The target is EspC, an excreted virulence factor of the type VII (ESX) secretion system, here from Microbacteriaceae. Its binding site is a mostly helical surface, bordered by loops, that mixes hydrophobic and polar side chains.

Target sequence, possibly one domain of the protein: MTDVLADRCEQLRQTVLELTQAVIESLGAPAKLSRVVPMISQIRSVVYLGADGIDDPAYIAWVRGAAANLDRMEEAALAGDAKATHAAFADQQSGVALLGTACAGKPGW

The binder was a 115-residue nanobody, with three binding loops (CDR1 to CDR3) on a supporting framework.

Starting sequence: QVQLQESGGGLVQPGGSLRLSCAASGSISGAPMQGWYRQPPGKQREWVATIIGKSFKIYADSVKGRFAISRDNAKNTVYLQMNDLKPEDTAVYYCNAYDSDDDSWGQGTQVTVSS

Structure prediction before any mutation:
Amino acid sequence: MTDVLADRCEQLRQTVLELTQAVIESLGAPAKLSRVVPMISQIRSVVYLGADGIDDPAYIAWVRGAAANLDRMEEAALAGDAKATHAAFADQQSGVALLGTACAGKPGW
Amino acid sequence: QVQLQESGGGLVQPGGSLRLSCAASGSISGAPMQGWYRQPPGKQREWVATIIGKSFKIYADSVKGRFAISRDNAKNTVYLQMNDLKPEDTAVYYCNAYDSDDDSWGQGTQVTVSS
Repeated sequence: MTDVLADRCEQLRQTVLELTQAVIESLGAPAKLSRVVPMISQIRSVVYLGADGIDDPAYIAWVRGAAANLDRMEEAALAGDAKATHAAFADQQSGVALLGTACAGKPGW
Repeated sequence: QVQLQESGGGLVQPGGSLRLSCAASGSISGAPMQGWYRQPPGKQREWVATIIGKSFKIYADSVKGRFAISRDNAKNTVYLQMNDLKPEDTAVYYCNAYDSDDDSWGQGTQVTVSS
């Protein structure tokens, strides 16, 4: 039996770890925002796969708002706005940080 | 808004351990990330550790392998276990659930590592 959520969480794991560090460090060193945009693209590619085969409510809810939230985060990062980038990342409704809940218990999470 | 209060600091010898607590005034179960920061004497506040969800943990290089962040949603508390403490760990330690808000930091808890 294939665990589609575990596959998505594995695809996301390293990028989320690196993105989290870049977003946090950018608050004191805005030059770190240059690393954020490529990582958003990597997450966006997993978002495009949708939630087919996944019945976890947290992942389903996240993926529904994720594209718009990633656009918001990318716009902030390109503007050099570390606080807005962080706010998008940590958004309680659609932020990338919600993957910590959606992927909880999966390998590496 | 959830308010956070730090505790557990103190004076400790090098090589010692302390456990810091960050008590929240309301539920933190819906908040996706919490972190610990510190401000050494005469220096700017620096990031120490972040937890995302229940178990996804990220640390600054200077504390990897020595510090462990955890959270207990039932107690609305985030912890920082600090082991193998060094004089350079001396700082006021702060927690933050929404670390993009530089104006809402609490008073923190003092950790002093000295012989």

All structures and outcomes here are model predictions, and none has been tested experimentally. Each round edited the working design, meaning the best binder so far, and was compared with it. Residues are numbered sequentially along each chain, without an antibody numbering scheme.

## Round 1: CDR1 and CDR3

Changing methionine 33 to threonine, aspartate 99 to asparagine and serine 100 to lysine was predicted to destabilize the complex sharply. In CDR1, Met33 had rested against the target's Ile24, Phe89 and Ala90, whereas the shorter threonine only grazed Phe89 and Ala97. The CDR3 edits made little contact, so lost hydrophobic packing was the likeliest cause.

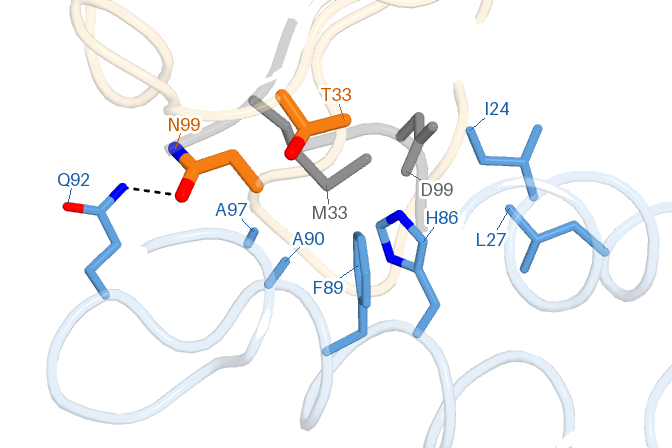
Methionine 33 to threonine and aspartate 99 to asparagine near the target's Ile24, Phe89 and Gln92, with old side chains gray, new ones orange and target residues blue. The close-ups each come from a single predicted structure, whose polar contacts are dashed; a bond that most other predictions lack is treated as absent in the text.

## Round 2: All three loops

Proline 32 to aspartate, isoleucine 52 to threonine and tyrosine 98 to tryptophan together brought a large predicted destabilization. The binder shifted, position 32 lost the target's Ala90, Gln92 and Ala97, and Thr52 barely reached Phe89 and Ala97. Although Trp98 found the target's Leu27, making two nonpolar contacts polar probably cost more.

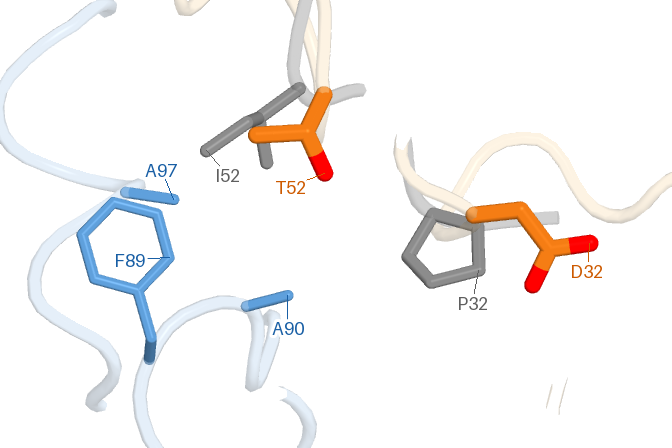
Isoleucine 52 to threonine and proline 32 to aspartate by the target's Phe89, Ala90 and Ala97, with the old binder overlaid on the new pose.

## Round 3: CDR1 and CDR2

With methionine 33 to aspartate, threonine 50 to isoleucine and isoleucine 52 to proline, the complex was predicted to be far less stable. The pose moved, and Asp33 traded its packing for a hydrogen bond to the target's His86. Pro52 kept only the target's Phe89, while position 50 stayed on Ile24. One polar bond seemed poor compensation for the lost packing.

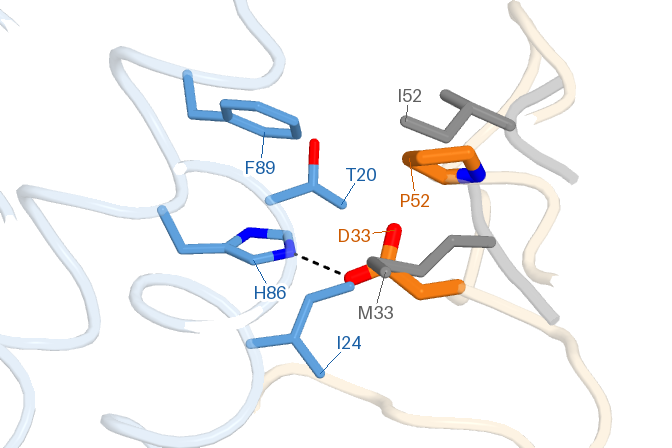
Methionine 33 to aspartate and isoleucine 52 to proline by the target's Ile24, His86 and Phe89, with the old binder overlaid on the new pose.

## Round 4: Positions 33, 55 and 58

Methionine 33 to tyrosine, serine 55 to isoleucine and isoleucine 58 to glutamine were predicted to destabilize the complex severely. The binder could not be placed reliably, leaving no new contacts to interpret. Ser55 had hydrogen-bonded to the backbone of the target's Trp109, which isoleucine's side chain cannot do, but any of the edits could have been responsible.

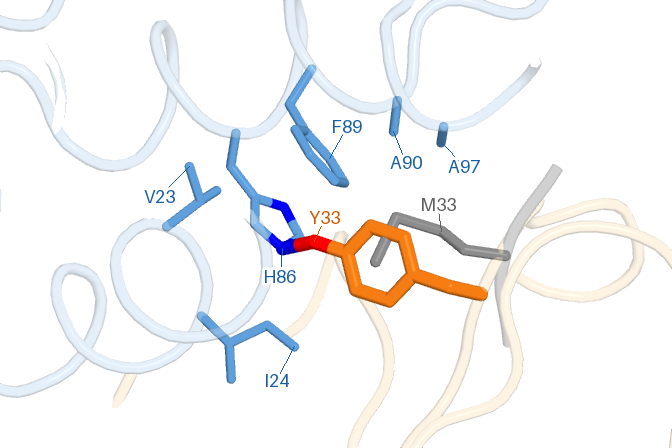
Methionine 33 to tyrosine near the target's Ile24, His86 and Phe89.

## Round 5: Positions 31, 50 and 102

Alanine 31 to arginine, threonine 50 to leucine and aspartate 102 to serine lowered the predicted stability. Position 31 lost a faint contact with the target's Gln92, Leu50 sat on Ile24 as threonine had, and position 102 made no lasting contact. These small differences did not explain the result.

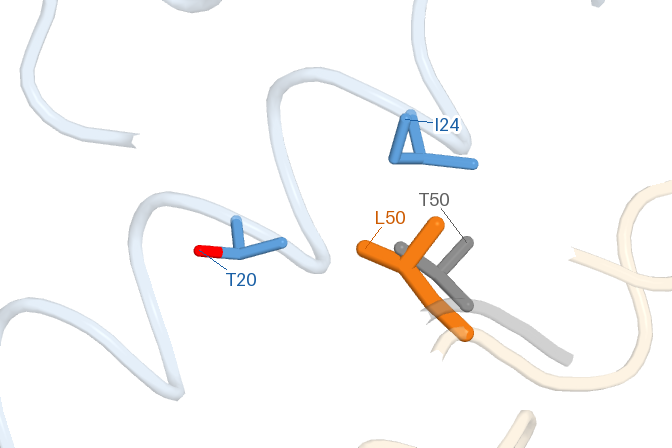
Threonine 50 to leucine beside the target's Thr20 and Ile24.

## Round 6: Position 98

Tyrosine 98 to alanine left the predicted stability essentially unchanged. Neither side chain touched the target consistently, so this CDR3 ring apparently contributed little in the starting design, which remained the working design.

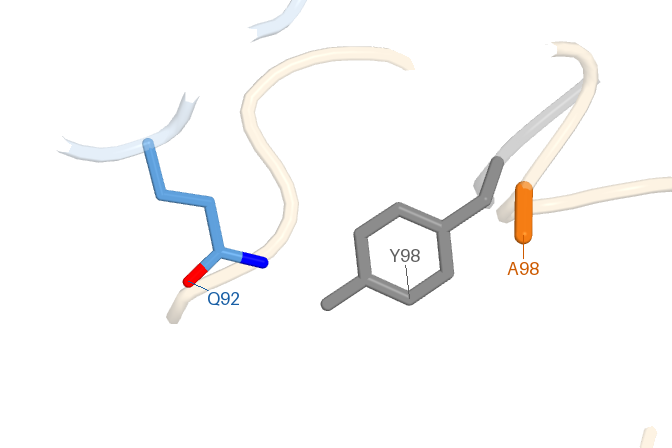
Tyrosine 98 to alanine near the target's Gln92.

## Round 7: Positions 30, 55 and 58

The combination of glycine 30 to histidine, serine 55 to glutamine and isoleucine 58 to threonine was predicted to destabilize the complex. His30 gained packing and a backbone hydrogen bond with the target's Gln92, and Thr58 touched Leu17 as well as Thr20. However, Gln55 lost the hydrogen bond to the target's Trp109. That loss or the added polarity at 58 may have outweighed the gains.

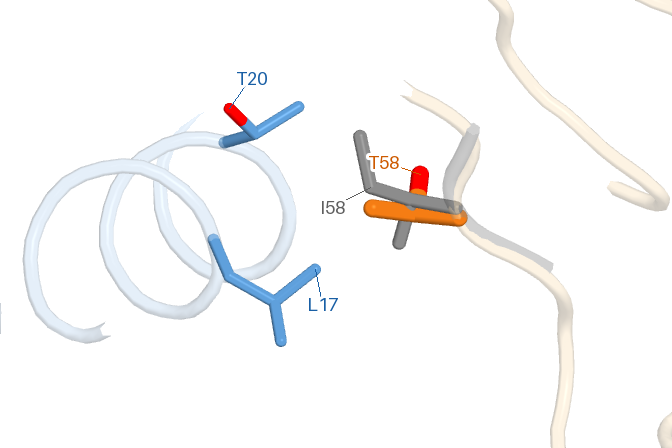
Isoleucine 58 to threonine beside the target's Leu17 and Thr20.

## Round 8: Position 102

Aspartate 102 to tyrosine made no appreciable difference to predicted stability and was not kept. The ring reached the target's Leu27 where aspartate had made no steady contact, showing that an extra contact need not help.

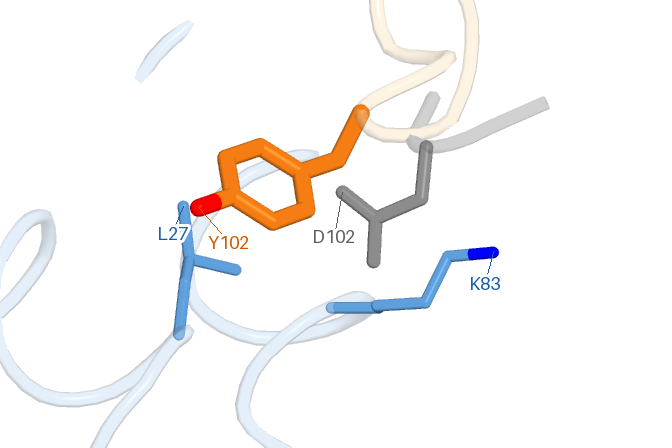
Aspartate 102 to tyrosine near the target's Leu27 and Lys83.

## Round 9: CDR2 and CDR3

Lysine 54 to leucine, isoleucine 58 to valine and aspartate 99 to asparagine were predicted to stabilize the complex, and all three entered the working design. Val58 added the target's Gln21 to its Thr20 contact, while Leu54 brushed Gly100 and Ala104, and Asn99 brushed Gln92.

Elsewhere, the binder's Gly30 and Asp61 formed hydrogen bonds to the target's Gln92 and Gln21 respectively, and its Tyr98 settled on Ala90. This suggested better seating overall, though no single edit could be credited.

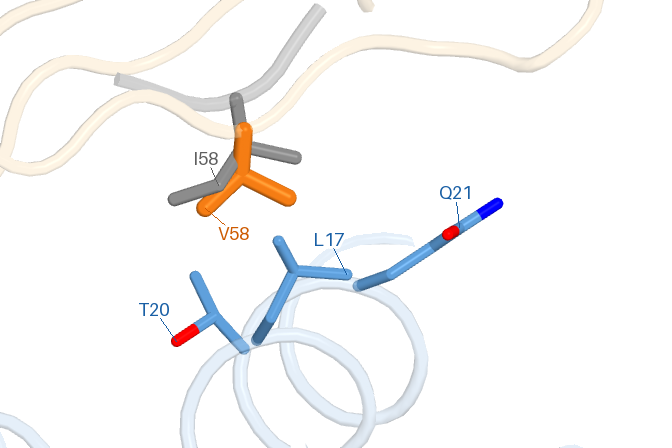
Isoleucine 58 to valine beside the target's Leu17, Thr20 and Gln21.

## Round 10: Position 33

On its own, methionine 33 to tryptophan was predicted to destabilize the complex. Tryptophan kept the target's His86, Phe89 and Ala97 and gained Ala90, but lost Ile24. The rigid double ring may have fitted this space less well than a slimmer chain.

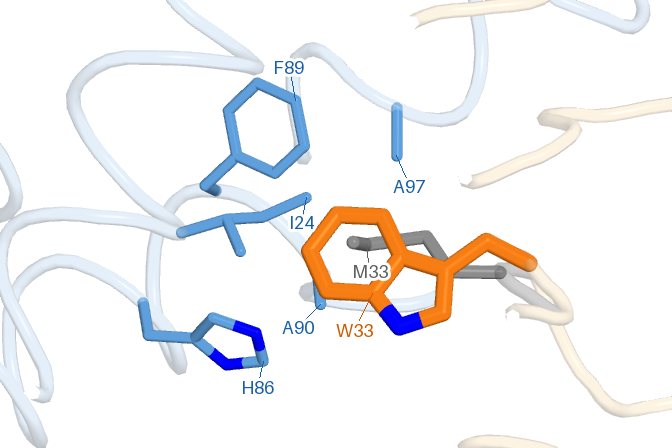
Methionine 33 to tryptophan among the target's Ile24, His86, Phe89, Ala90 and Ala97.

## Round 11: Position 58

Valine 58 to threonine caused a steep fall in predicted stability. The side chain left the target's Thr20 and Gln21 for Leu17. Although the binder's Tyr37 gained a contact with Ile24, its Asp61 and Tyr98 lost their links to Gln21 and Ala90. Threonine is nearly valine's shape, with a hydroxyl replacing a methyl, so this spot appeared to need a nonpolar surface.

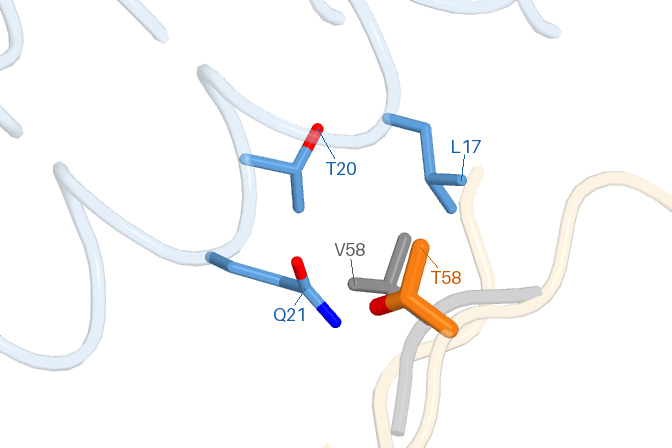
Valine 58 to threonine beside the target's Leu17, Thr20 and Gln21.

## Round 12: Across CDR2

Threonine 50 to methionine, isoleucine 52 to phenylalanine and valine 58 to glutamine were predicted to destabilize the complex greatly. No dependable pose emerged. All three enlarged side chains that had lain against the target, at Ile24, Phe89 and Thr20 among others, so crowding was plausible.

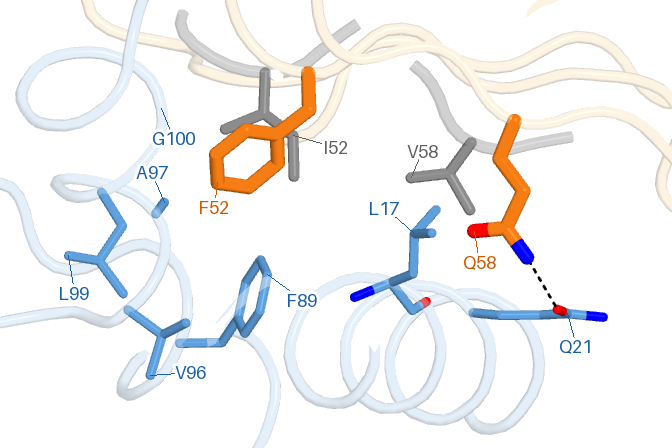
Isoleucine 52 to phenylalanine and valine 58 to glutamine near the target's Leu17, Gln21, Phe89 and Ala97.

## Round 13: Position 52

Isoleucine 52 to valine was predicted to stabilize the complex and was carried forward. One carbon smaller, valine released the target's Thr20 but kept Phe89 and Ala97. The binder's Ser55 lost its bond to Trp109, while its Pro32 packed against Gln92 and the backbone of its Leu54 hydrogen-bonded to the target's Gly100 and Thr101. Trimming the side chain probably let CDR2 settle closer.

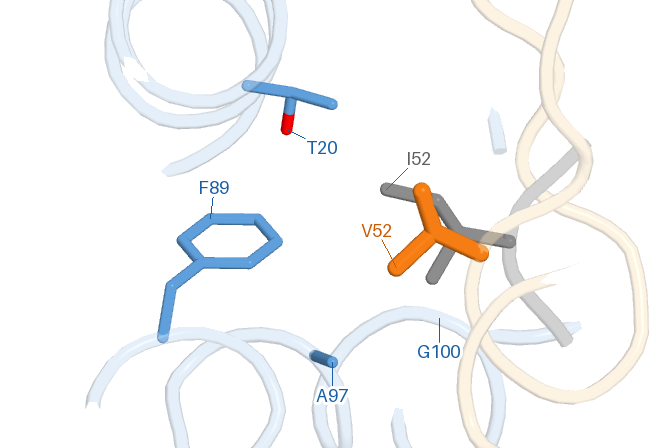
Isoleucine 52 to valine among the target's Thr20, Phe89, Ala97 and Gly100.

## Round 14: Position 34

Glutamine 34 to leucine had a neutral predicted effect and was dropped. Despite lying beside Met33 in CDR1, neither residue engaged the target.

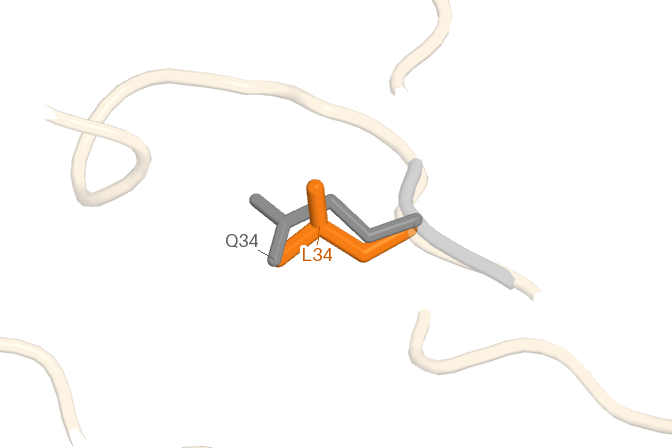
Glutamine 34 to leucine, with no target residue close enough to draw.

## Round 15: Position 98

Tyrosine 98 to leucine was predicted to destabilize the complex. By now the tyrosine lay against the target's His86 and Ala90, whereas leucine only skimmed His86. The binder's Val52 also lost Phe89. The ring, dispensable in round 6, seemed to matter once it was in contact.

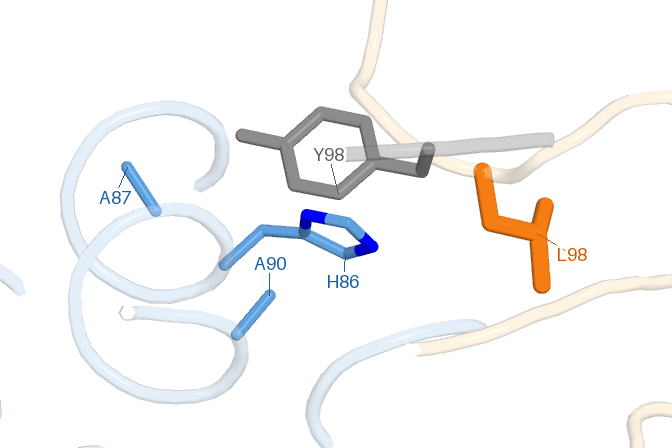
Tyrosine 98 to leucine beside the target's His86, Ala87 and Ala90.

## Round 16: Positions 31, 33 and 101

Alanine 31 to tyrosine, methionine 33 to leucine and aspartate 101 to glutamate raised the predicted stability and joined the working design. Leu33 covered the target's His86, Phe89 and Ala90, where methionine had touched Ile24 and Phe89. The binder's Ser55 gained a backbone hydrogen bond with Gly100 and its Asn99 packed on Gln92, though Val52 lost Phe89 and Val58 lost Leu17.

Neither Tyr31 nor Glu101 made steady contact, so the compact, hydrophobic leucine was a plausible contributor, but it was never tested alone.

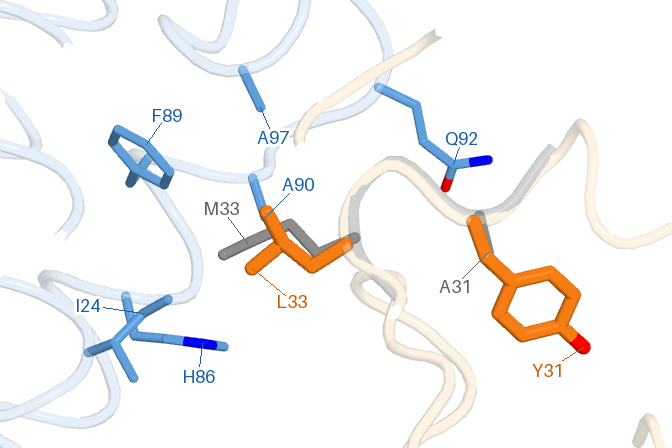
Methionine 33 to leucine and alanine 31 to tyrosine near the target's His86, Phe89, Ala90 and Gln92.

## Round 17: Positions 30, 52 and 55

Glycine 30 to tyrosine, valine 52 to glutamine and serine 55 to lysine were predicted to destabilize the complex. Gln52 gained a hydrogen bond to the target's Thr20, but the binder's backbone lost its bonds to Gln92, Gly100 and Thr101. The larger side chains may have held the loops away.

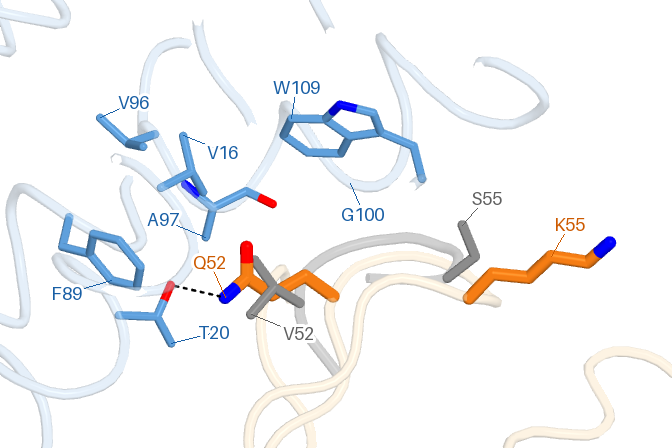
Valine 52 to glutamine and serine 55 to lysine near the target's Thr20, Ala97, Gly100 and Trp109.

## Round 18: Positions 30, 98 and 100

Predicted stability held about level with glycine 30 to serine, tyrosine 98 to phenylalanine and serine 100 to threonine, so the working design stood. Phe98 kept the target's His86 and Ala90, suggesting that the ring mattered more than its hydroxyl. Thr100 gained the target's Ala87, while position 30 lost its bond to Gln92.

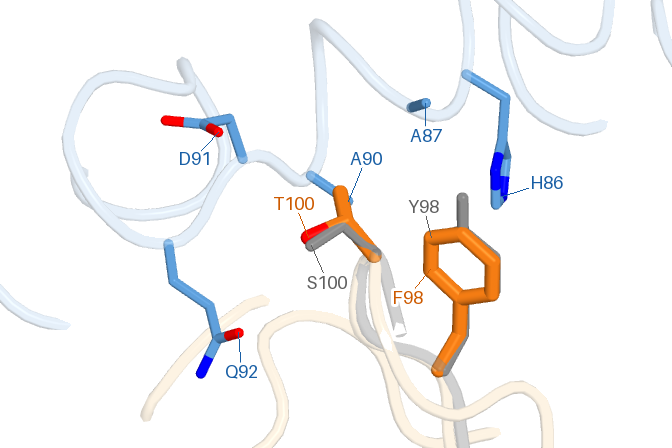
Tyrosine 98 to phenylalanine and serine 100 to threonine near the target's His86, Ala87, Ala90 and Gln92.

## The resulting design

The best design came from round 16 and also carried the edits of rounds 9 and 13. Its complex was confidently modelled and predicted to be far more stable than the starting one.

Final sequence: QVQLQESGGGLVQPGGSLRLSCAASGSISGYPLQGWYRQPPGKQREWVATIVGLSFKVYADSVKGRFAISRDNAKNTVYLQMNDLKPEDTAVYYCNAYNSEDDSWGQGTQVTVSS

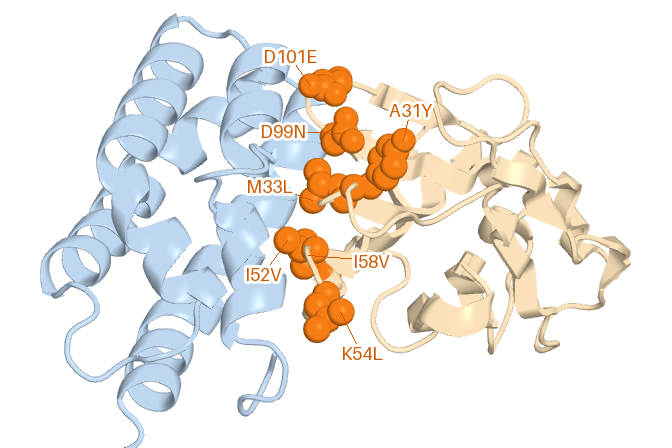
The whole final complex, with the target pale blue, the binder pale orange and side chains that differ from the start as orange spheres.

The predictions favor compact, nonpolar side chains at the heart of the interface: leucine at binder position 33 against the target's His86, Phe89 and Ala90, valine at 52 against Ala97, and valine at 58 against Thr20 and Gln21. They also favor an aromatic ring at 98, once it can reach the target's His86 and Ala90.

Around that core, the modelled binder used Tyr37, Trp47 and Thr50 to cover the target's Ile24, Pro32 to meet Ala90 and Gln92, and Phe56 to meet Val16, Leu17 and Trp109. Backbone hydrogen bonds tied binder positions 30, 54, 55 and 59 to the target's Gln92, Gly100, Thr101 and Gln21, and keeping 30 and 55 small may help preserve them.

The predictions argue most directly against threonine at 58, tryptophan at 33 and, in the later designs, leucine at 98. Combined edits also suggest avoiding polar residues at 32, 33 and 52, and extra bulk in CDR2. On this target, the models favor a close hydrophobic fit over larger side chains or an isolated new hydrogen bond.